# Fitting a helical minibinder to a GrpB family protein

This site on a GrpB family protein mixes aromatic and aliphatic side chains with lysines, arginines, histidines and aspartates. A binder has to cover the nonpolar surfaces without leaving the nearby polar groups cut off from both water and a partner.

Target sequence: MKIEIVPYNPEWKNKFEEEKKILSEILKEFNPEIEHIGSTAIEGLGAKPVVDIQIGMRKYEDLDEIVEPMINSEYVYYEKYEDVLPDRRYFVKAANTNNDELPKILYSYEDNFDRKEHPHLFHIHTVELDSDWWRRHIAFRDYLRKNIEARDEYYKLKMELAKKDWEDKNDYTDAKTEFVKSIEKLAGHK

Starting binder, 66 residues with three helices: QLRPITEEDLEYFLRIFRFMRQVPENDDDDIMFEALLDKLKKEMSKVMDFSSASEIFSFLEEVENQ

Predicted starting complex, target first:
Amino acid sequence: MKIEIVPYNPEWKNKFEEEKKILSEILKEFNPEIEHIGSTAIEGLGAKPVVDIQIGMRKYEDLDEIVEPMINSEYVYYEKYEDVLPDRRYFVKAANTNNDELPKILYSYEDNFDRKEHPHLFHIHTVELDSDWWRRHIAFRDYLRKNIEARDEYYKLKMELAKKDWEDKNDYTDAKTEFVKSIEKLAGHK
Amino acid sequence: QLRPITEEDLEYFLRIFRFMRQVPENDDDDIMFEALLDKLKKEMSKVMDFSSASEIFSFLEEVENQ
Repeated sequence: MKIEIVPYNPEWKNKFEEEKKILSEILKEFNPEIEHIGSTAIEGLGAKPVVDIQIGMRKYEDLDEIVEPMINSEYVYYEKYEDVLPDRRYFVKAANTNNDELPKILYSYEDNFDRKEHPHLFHIHTVELDSDWWRRHIAFRDYLRKNIEARDEYYKLKMELAKKDWEDKNDYTDAKTEFVKSIEKLAGHK
Repeated sequence: QLRPITEEDLEYFLRIFRFMRQVPENDDDDIMFEALLDKLKKEMSKVMDFSSASEIFSFLEEVENQ
């Protein structure tokens, strides 16, 4: 099942602010930086209705230390992604958790949970503060917030890709990737 | 100067490829996707010639189906 792109929803900012308070309490001993990133952080941009949050940890070692408090606070840890992205810890908060049927940790690419029963509410990207990942996501967001023509071109590319199955996406994958590279260059990333 | 491709190379390329197939479904992060594609292109260029993401994905789909 594919999650559809919907028109920009101003409530995404409120959802972020509410979750930021929760995350700040869970992770208070680490004093992290918590930022709204991704398409839902860009006013006027249609997006999948899942709020992306980037958490910047003060020390690289903290990336492993936060796993236990996060999975004890109803976040699902995607350990399976760490092999490809060793400098990021990724969590999902999903709806309908009263059922207590969600795994705490997904260890392999075969591990998943039913996204129809438990729609994703938040995707949490935890990285080291001021790392390459941190800076790239912030710069990309800030550029698109300020540049409506670039935002609208990005939306157009996303919508064209959303119309295609994986086998047909390759032409637009190169186009979207070159667009993202160009925006990063304009935003000051090399 | 291409070096011979190894089984370890293929396992690594396939891990990145499988992850990238899941990104539109689970992790709509175009910065990460671009960075991973760039990394995959860089590493694969050491062992084979290609001109596009389409060629890379077709090759890896073929390897995966072996």

Every structure and outcome here comes from computational prediction, and none has been measured. Each candidate is made from the template, the best design so far, and compared with it. Residues belong to the binder unless marked as the target's.

## 1. D27N/A35R

What happens when D27N neutralizes a loop residue and A35R enlarges one in helix 2?

Result: The pair is predicted to destabilize the complex severely, leaving no reliable binding pose. In the template, D27 only grazes target Y90 and H123, while A35 lies against target W133. Arginine may not fit where a methyl group does, though the loop edit could also contribute.

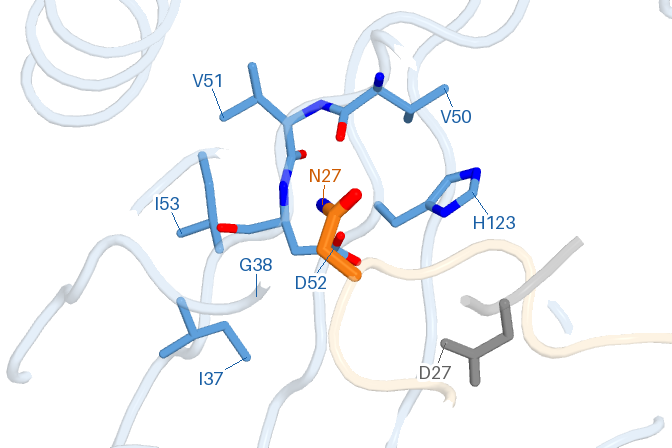
D27N near target D52 and H123, with the old side chain gray, the new one orange and target residues blue. These views use one predicted model apiece and draw its polar contacts as dashes; a bond that most other predictions lack is treated as absent in the text.

## 2. E34K/L36N

How does helix 2 respond to E34K/L36N?

Result: Binding is predicted to be far weaker, with no trustworthy pose. E34 originally forms a salt bridge with target R136, and L36 covers target V84 and L85. Either a reversed charge beside arginine or an amide on a nonpolar patch could explain the loss.

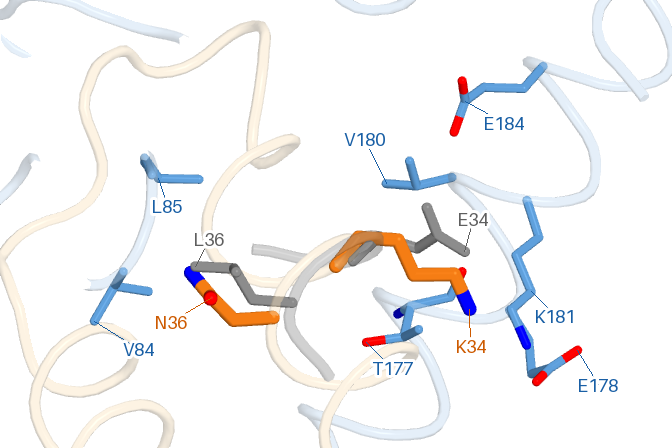
E34K/L36N with target V84, L85, T177, V180 and K181.

## 3. F17A/E61D

What follows from shortening side chains in helices 1 and 3 with F17A/E61D?

Result: The edits are predicted to be harmless, and the template stays. A17 gives up the contact F17 makes with target W166, suggesting that it is dispensable in this pose. Position 61 trades a glancing touch on that tryptophan for proximity to the like charge of target E167.

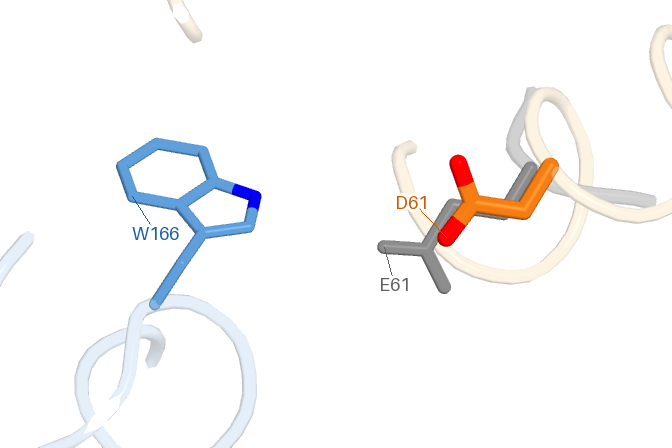
E61D beside target W166.

## 4. R21E/N26D

Does making helix 1 more acidic through R21E/N26D matter?

Result: Predicted binding is about the same, so neither edit is kept. E21 rests on target W166 as R21 does. D26 turns a hydrogen bond with target R115 into a salt bridge and adds a backbone hydrogen bond to target H123. The cost of stripping water from a charge may offset these gains.

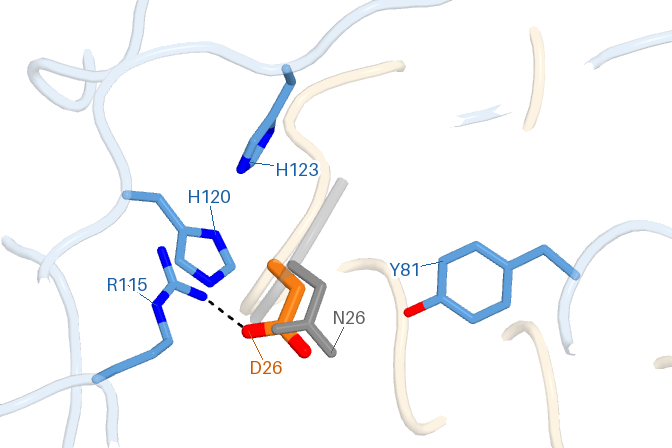
N26D among target Y81, R115, H120 and H123.

## 5. P24A/E61N

What does P24A/E61N do in helices 1 and 3?

Result: The complex is predicted to be about as stable, and the template stands. A24 preserves the backbone hydrogen bond to target K48 and adds contact with target W166, while N61 remains peripheral. The proline ring appears unnecessary.

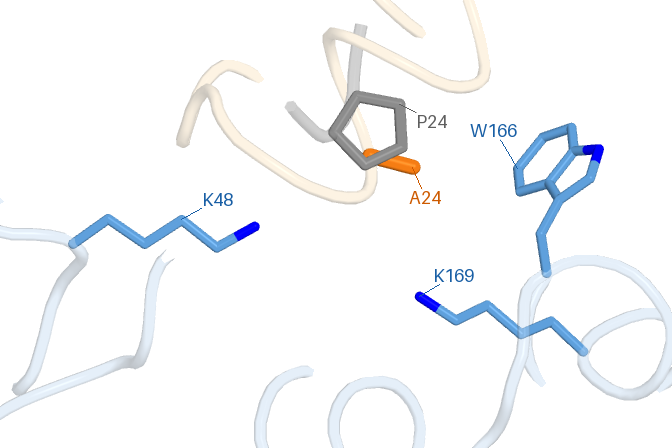
P24A with target K48, W166 and K169.

## 6. I31R/S52R

How does I31R/S52R, with arginines in helix 2 and a loop, compare?

Result: It is predicted to be very harmful, and no dependable pose emerges. The template's I31 nestles among target W133, R136, H137, F140 and E184, whereas S52 hardly reaches target D174. Forcing a charge into that partly aromatic pocket is a plausible cause, although the edits are not separated.

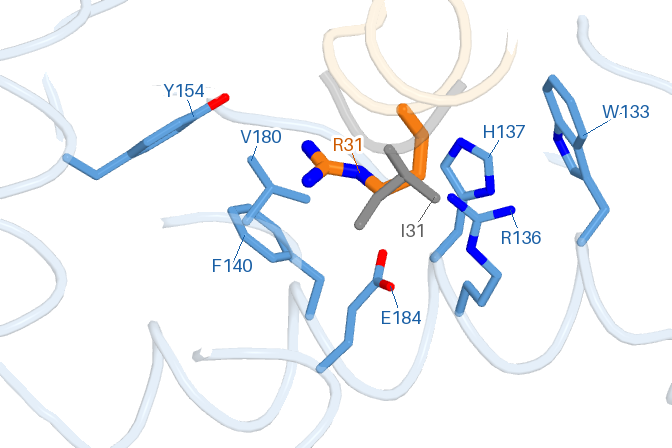
I31R amid target W133, R136, H137 and F140.

## 7. P24I/E34P

What if P24I/E34P removes a proline from helix 1 and puts one in helix 2?

Result: The candidate is predicted to bind more weakly. I24 contacts target W166 and K169, but P34 loses the salt bridge to target R136 and keeps only target V180 as the binder shifts. Proline lacks a backbone NH, so it may also distort helix 2.

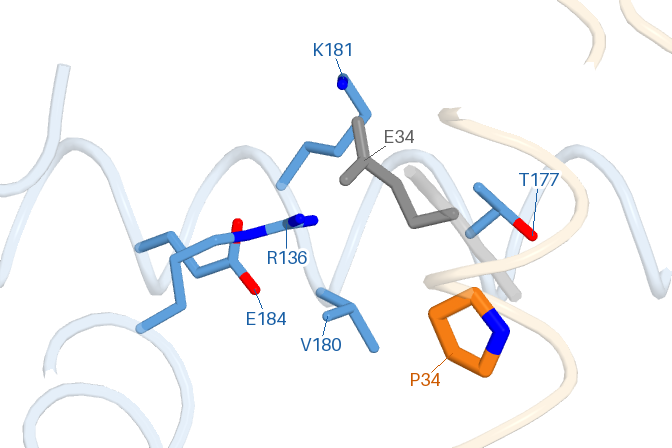
E34P with target R136, T177, V180 and K181.

## 8. M32A/F33L

What comes of trimming two helix 2 neighbors with M32A/F33L?

Result: Together they are predicted to destabilize the complex. M32 spans target L85, R88 and W133, but A32 reaches only the tryptophan. L33 retains target T173 and adds target T177. The binder moves, and F19 leaves target L85, so poorer coverage of that leucine may contribute.

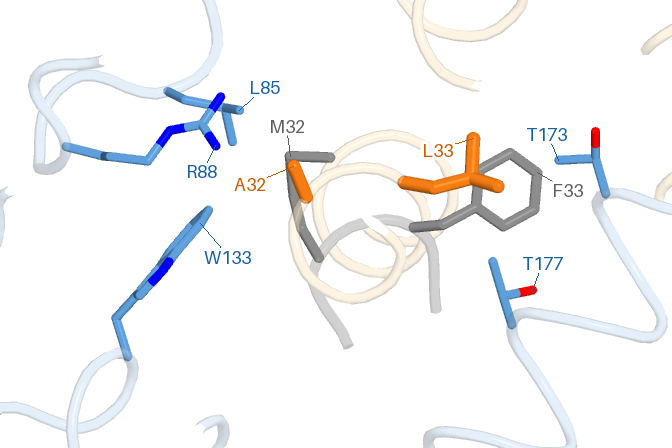
M32A/F33L with target L85, R88, W133, T173 and T177.

## 9. R21E/A35K

How does R21E/A35K fare, adding an acid to helix 1 and a base to helix 2?

Result: Much weaker binding is predicted, without a credible pose. In the template, R21 meets target W166 and A35 meets target W133. R21E is tolerated in candidate 4, and both candidates with long cations at 35 fare badly, which suggests limited room or repulsion from target R136.

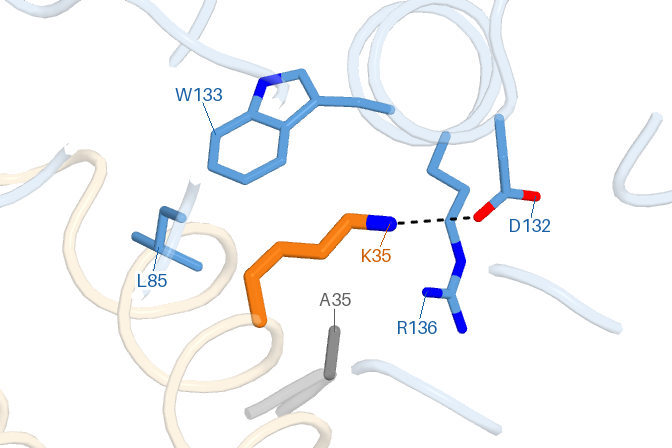
A35K near target L85, D132, W133 and R136.

## 10. R21E/E34S

What about R21E/E34S, which places a small polar residue in helix 2?

Result: This pair is predicted to be neutral and is not adopted. E21 makes no lasting contact. S34 loses the salt bridge to target R136 but hydrogen-bonds to the backbone of target T177 and still touches target V180. Loss of that bridge alone therefore seems insufficient to explain candidates 2 and 7.

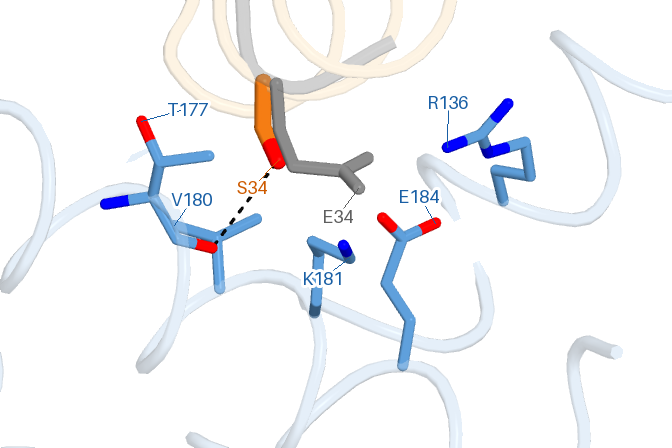
E34S beside target R136, T177 and V180.

## 11. F17Y/Q22V

How does helix 1 take an added hydroxyl and a lost amide in F17Y/Q22V?

Result: The edits are predicted to stabilize the complex, and this becomes the template. Y17 exchanges packing on target W166 for a hydrogen bond to target N170, which phenylalanine's side chain cannot make. V22 stays against target Y109. The binder repositions, bringing Y12 and I16 onto target V84, so the benefit may be distributed and cannot be assigned to either edit.

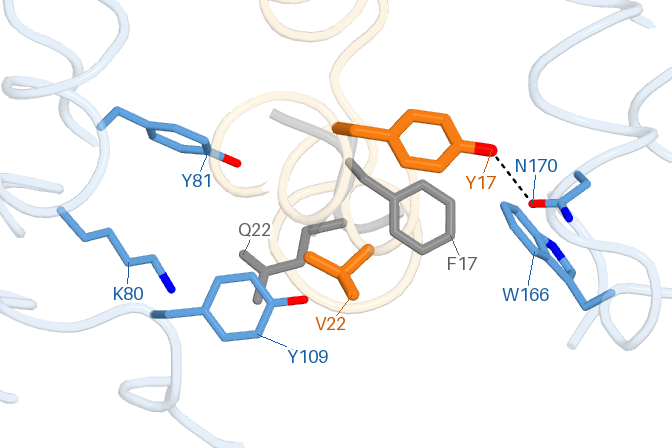
F17Y/Q22V with target Y109, W166 and N170.

## 12. M32I/A53I

What do isoleucines in helices 2 and 3, M32I/A53I, bring?

Result: Tighter binding is predicted, and both edits are carried forward. In the shifted template, M32 contacts target Y81, R88, Y90 and H125. I32 swaps the arginine for target L85, a natural partner for a branched hydrocarbon. I53 keeps alanine's contact with target T177 and extends to target K181. Fuller packing at either site could account for the gain.

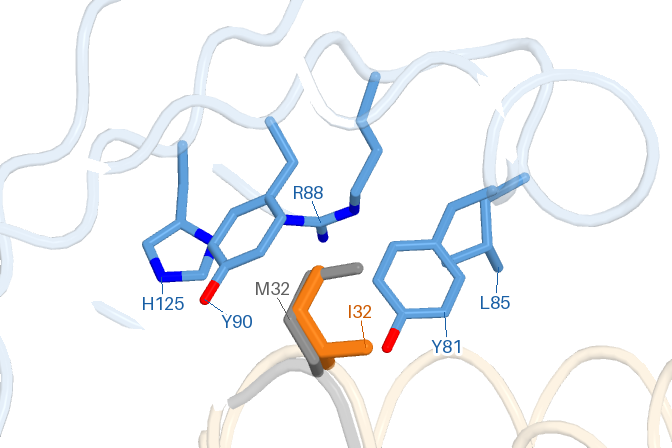
M32I among target Y81, L85, R88, Y90 and H125.

## 13. I16R/R21K

What is the effect of I16R/R21K in helix 1?

Result: The complex is predicted to be strongly destabilized, with no convincing pose. Beforehand, I16 lies on target V84 and R21 on target T173. R21K conserves charge, whereas I16R introduces one at a hydrophobic contact, a likelier but unproven source of trouble.

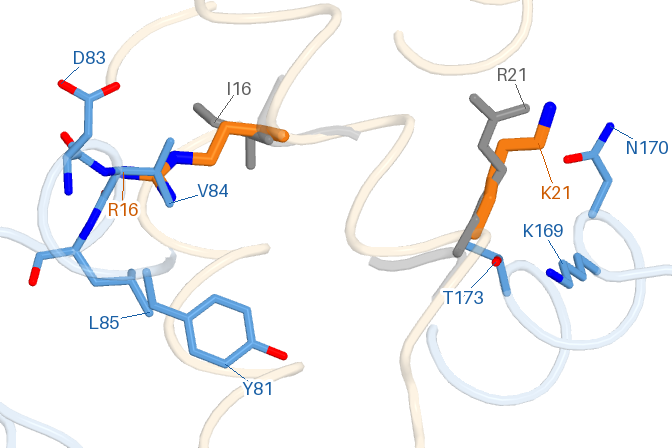
I16R/R21K with target V84, L85, N170 and T173.

## 14. D27W/I31Q

How do the loop and helix 2 respond to D27W/I31Q?

Result: The pair is predicted to be highly harmful, and the binder cannot be placed reliably. In the template, D27 hydrogen-bonds to target Y81 and Y90, and I31 fits against target I37, D52, H125 and H137. Tryptophan may disrupt those bonds, and glutamine may pay a price for burying its amide.

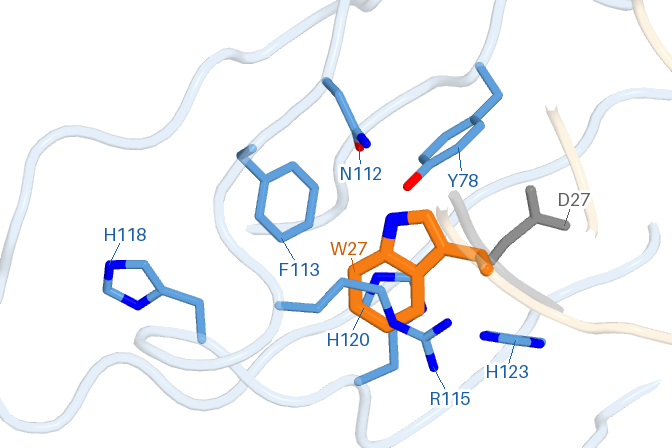
D27W near target Y78, R115, H120 and H123.

## 15. F19V/E61D

What happens when F19V/E61D shortens side chains in helices 1 and 3?

Result: This candidate is predicted to bind more weakly. V19 keeps target Y81, V84 and Y109 but no longer reaches target K80, and D61 loses a hydrogen bond to target N170. E61D is tolerated in candidate 3, but that earlier template lacks this bond, so either edit could matter here.

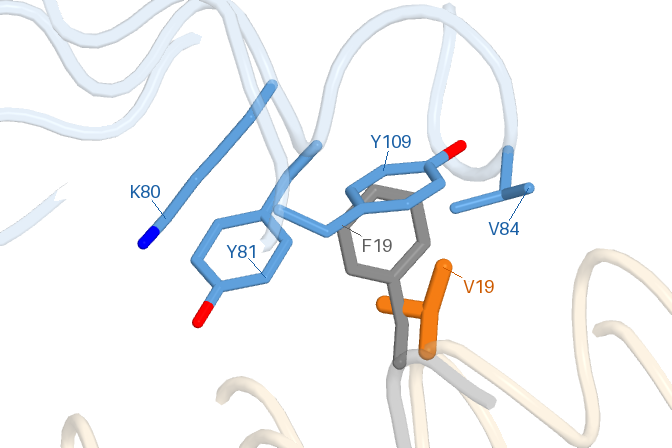
F19V with target K80, Y81, V84 and Y109.

## 16. V22Q/P24Q

What do two glutamines in helix 1, V22Q/P24Q, change?

Result: They are predicted to be helpful, giving a new template. The restored Q22 still lies on target Y109 and hydrogen-bonds to its backbone and to target K80. Q24 leaves proline's partners, target M1 and Y172, for target W166 and K169. The pose adjusts, and Y17 and R21 also settle on target W166. Both the added bonds and better coverage of this tryptophan may help.

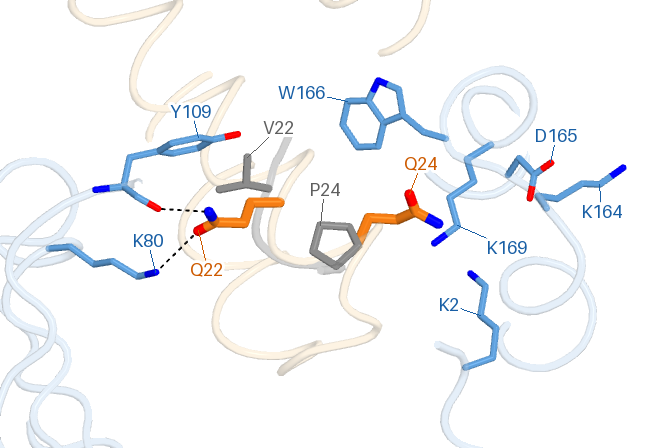
V22Q/P24Q with target K80, Y109, W166 and K169.

## 17. Q22T/F33D

How does Q22T/F33D, in helices 1 and 2, compare?

Result: It is predicted to destabilize the complex, and the template is retained. The shorter T22 loses glutamine's hydrogen bonds and only brushes target Y109. D33 gives up phenylalanine's packing on target W166 and finds no steady partner. Either loss could be responsible.

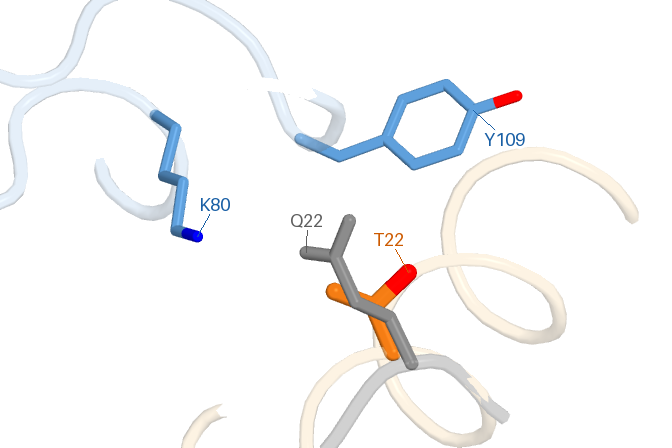
Q22T beside target K80 and Y109.

## The final design

The best design is candidate 16, which differs from the start by F17Y/P24Q/M32I/A53I and is predicted to bind far more tightly.

Final sequence: QLRPITEEDLEYFLRIYRFMRQVQENDDDDIIFEALLDKLKKEMSKVMDFSSISEIFSFLEEVENQ

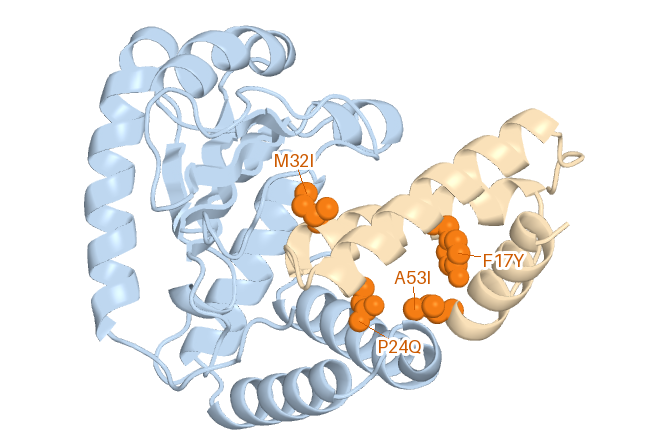
The final complex, with the target pale blue, the binder pale orange and side chains that differ from the start as orange spheres.

## What this target wants from a binder

Because the edits come in pairs, preferences at single positions are inferences. The predictions favor a hydrophobic face on helix 2: I31 against target I37 and H137, I32 against target Y81 and Y90, a small A35 beside target W133, and L36 on target L85. Helix 1 extends this surface, with I16 on target V84 and a large aromatic F19 against target Y81 and Y109.

They also favor surrounding target W166 with Y17, Q24, F33 and F57, and setting a branched I53 on target T177. Polar groups complete the fit: Q22 bonds to target K80 and Y109, although valine serves in an earlier pose, and acidic D27, D28 and D30 pair with basic residues on the target (K48, R115 and K176).

The predictions disfavor candidates with long cations at 16, 31 or 35, polar replacements at 31, 33 or 36, smaller side chains at 19 or 32, loss of the acid at 27, or lysine or proline at 34. Positions 21 and 61 look permissive in the starting pose, but such tolerance needs checking again whenever the binder shifts.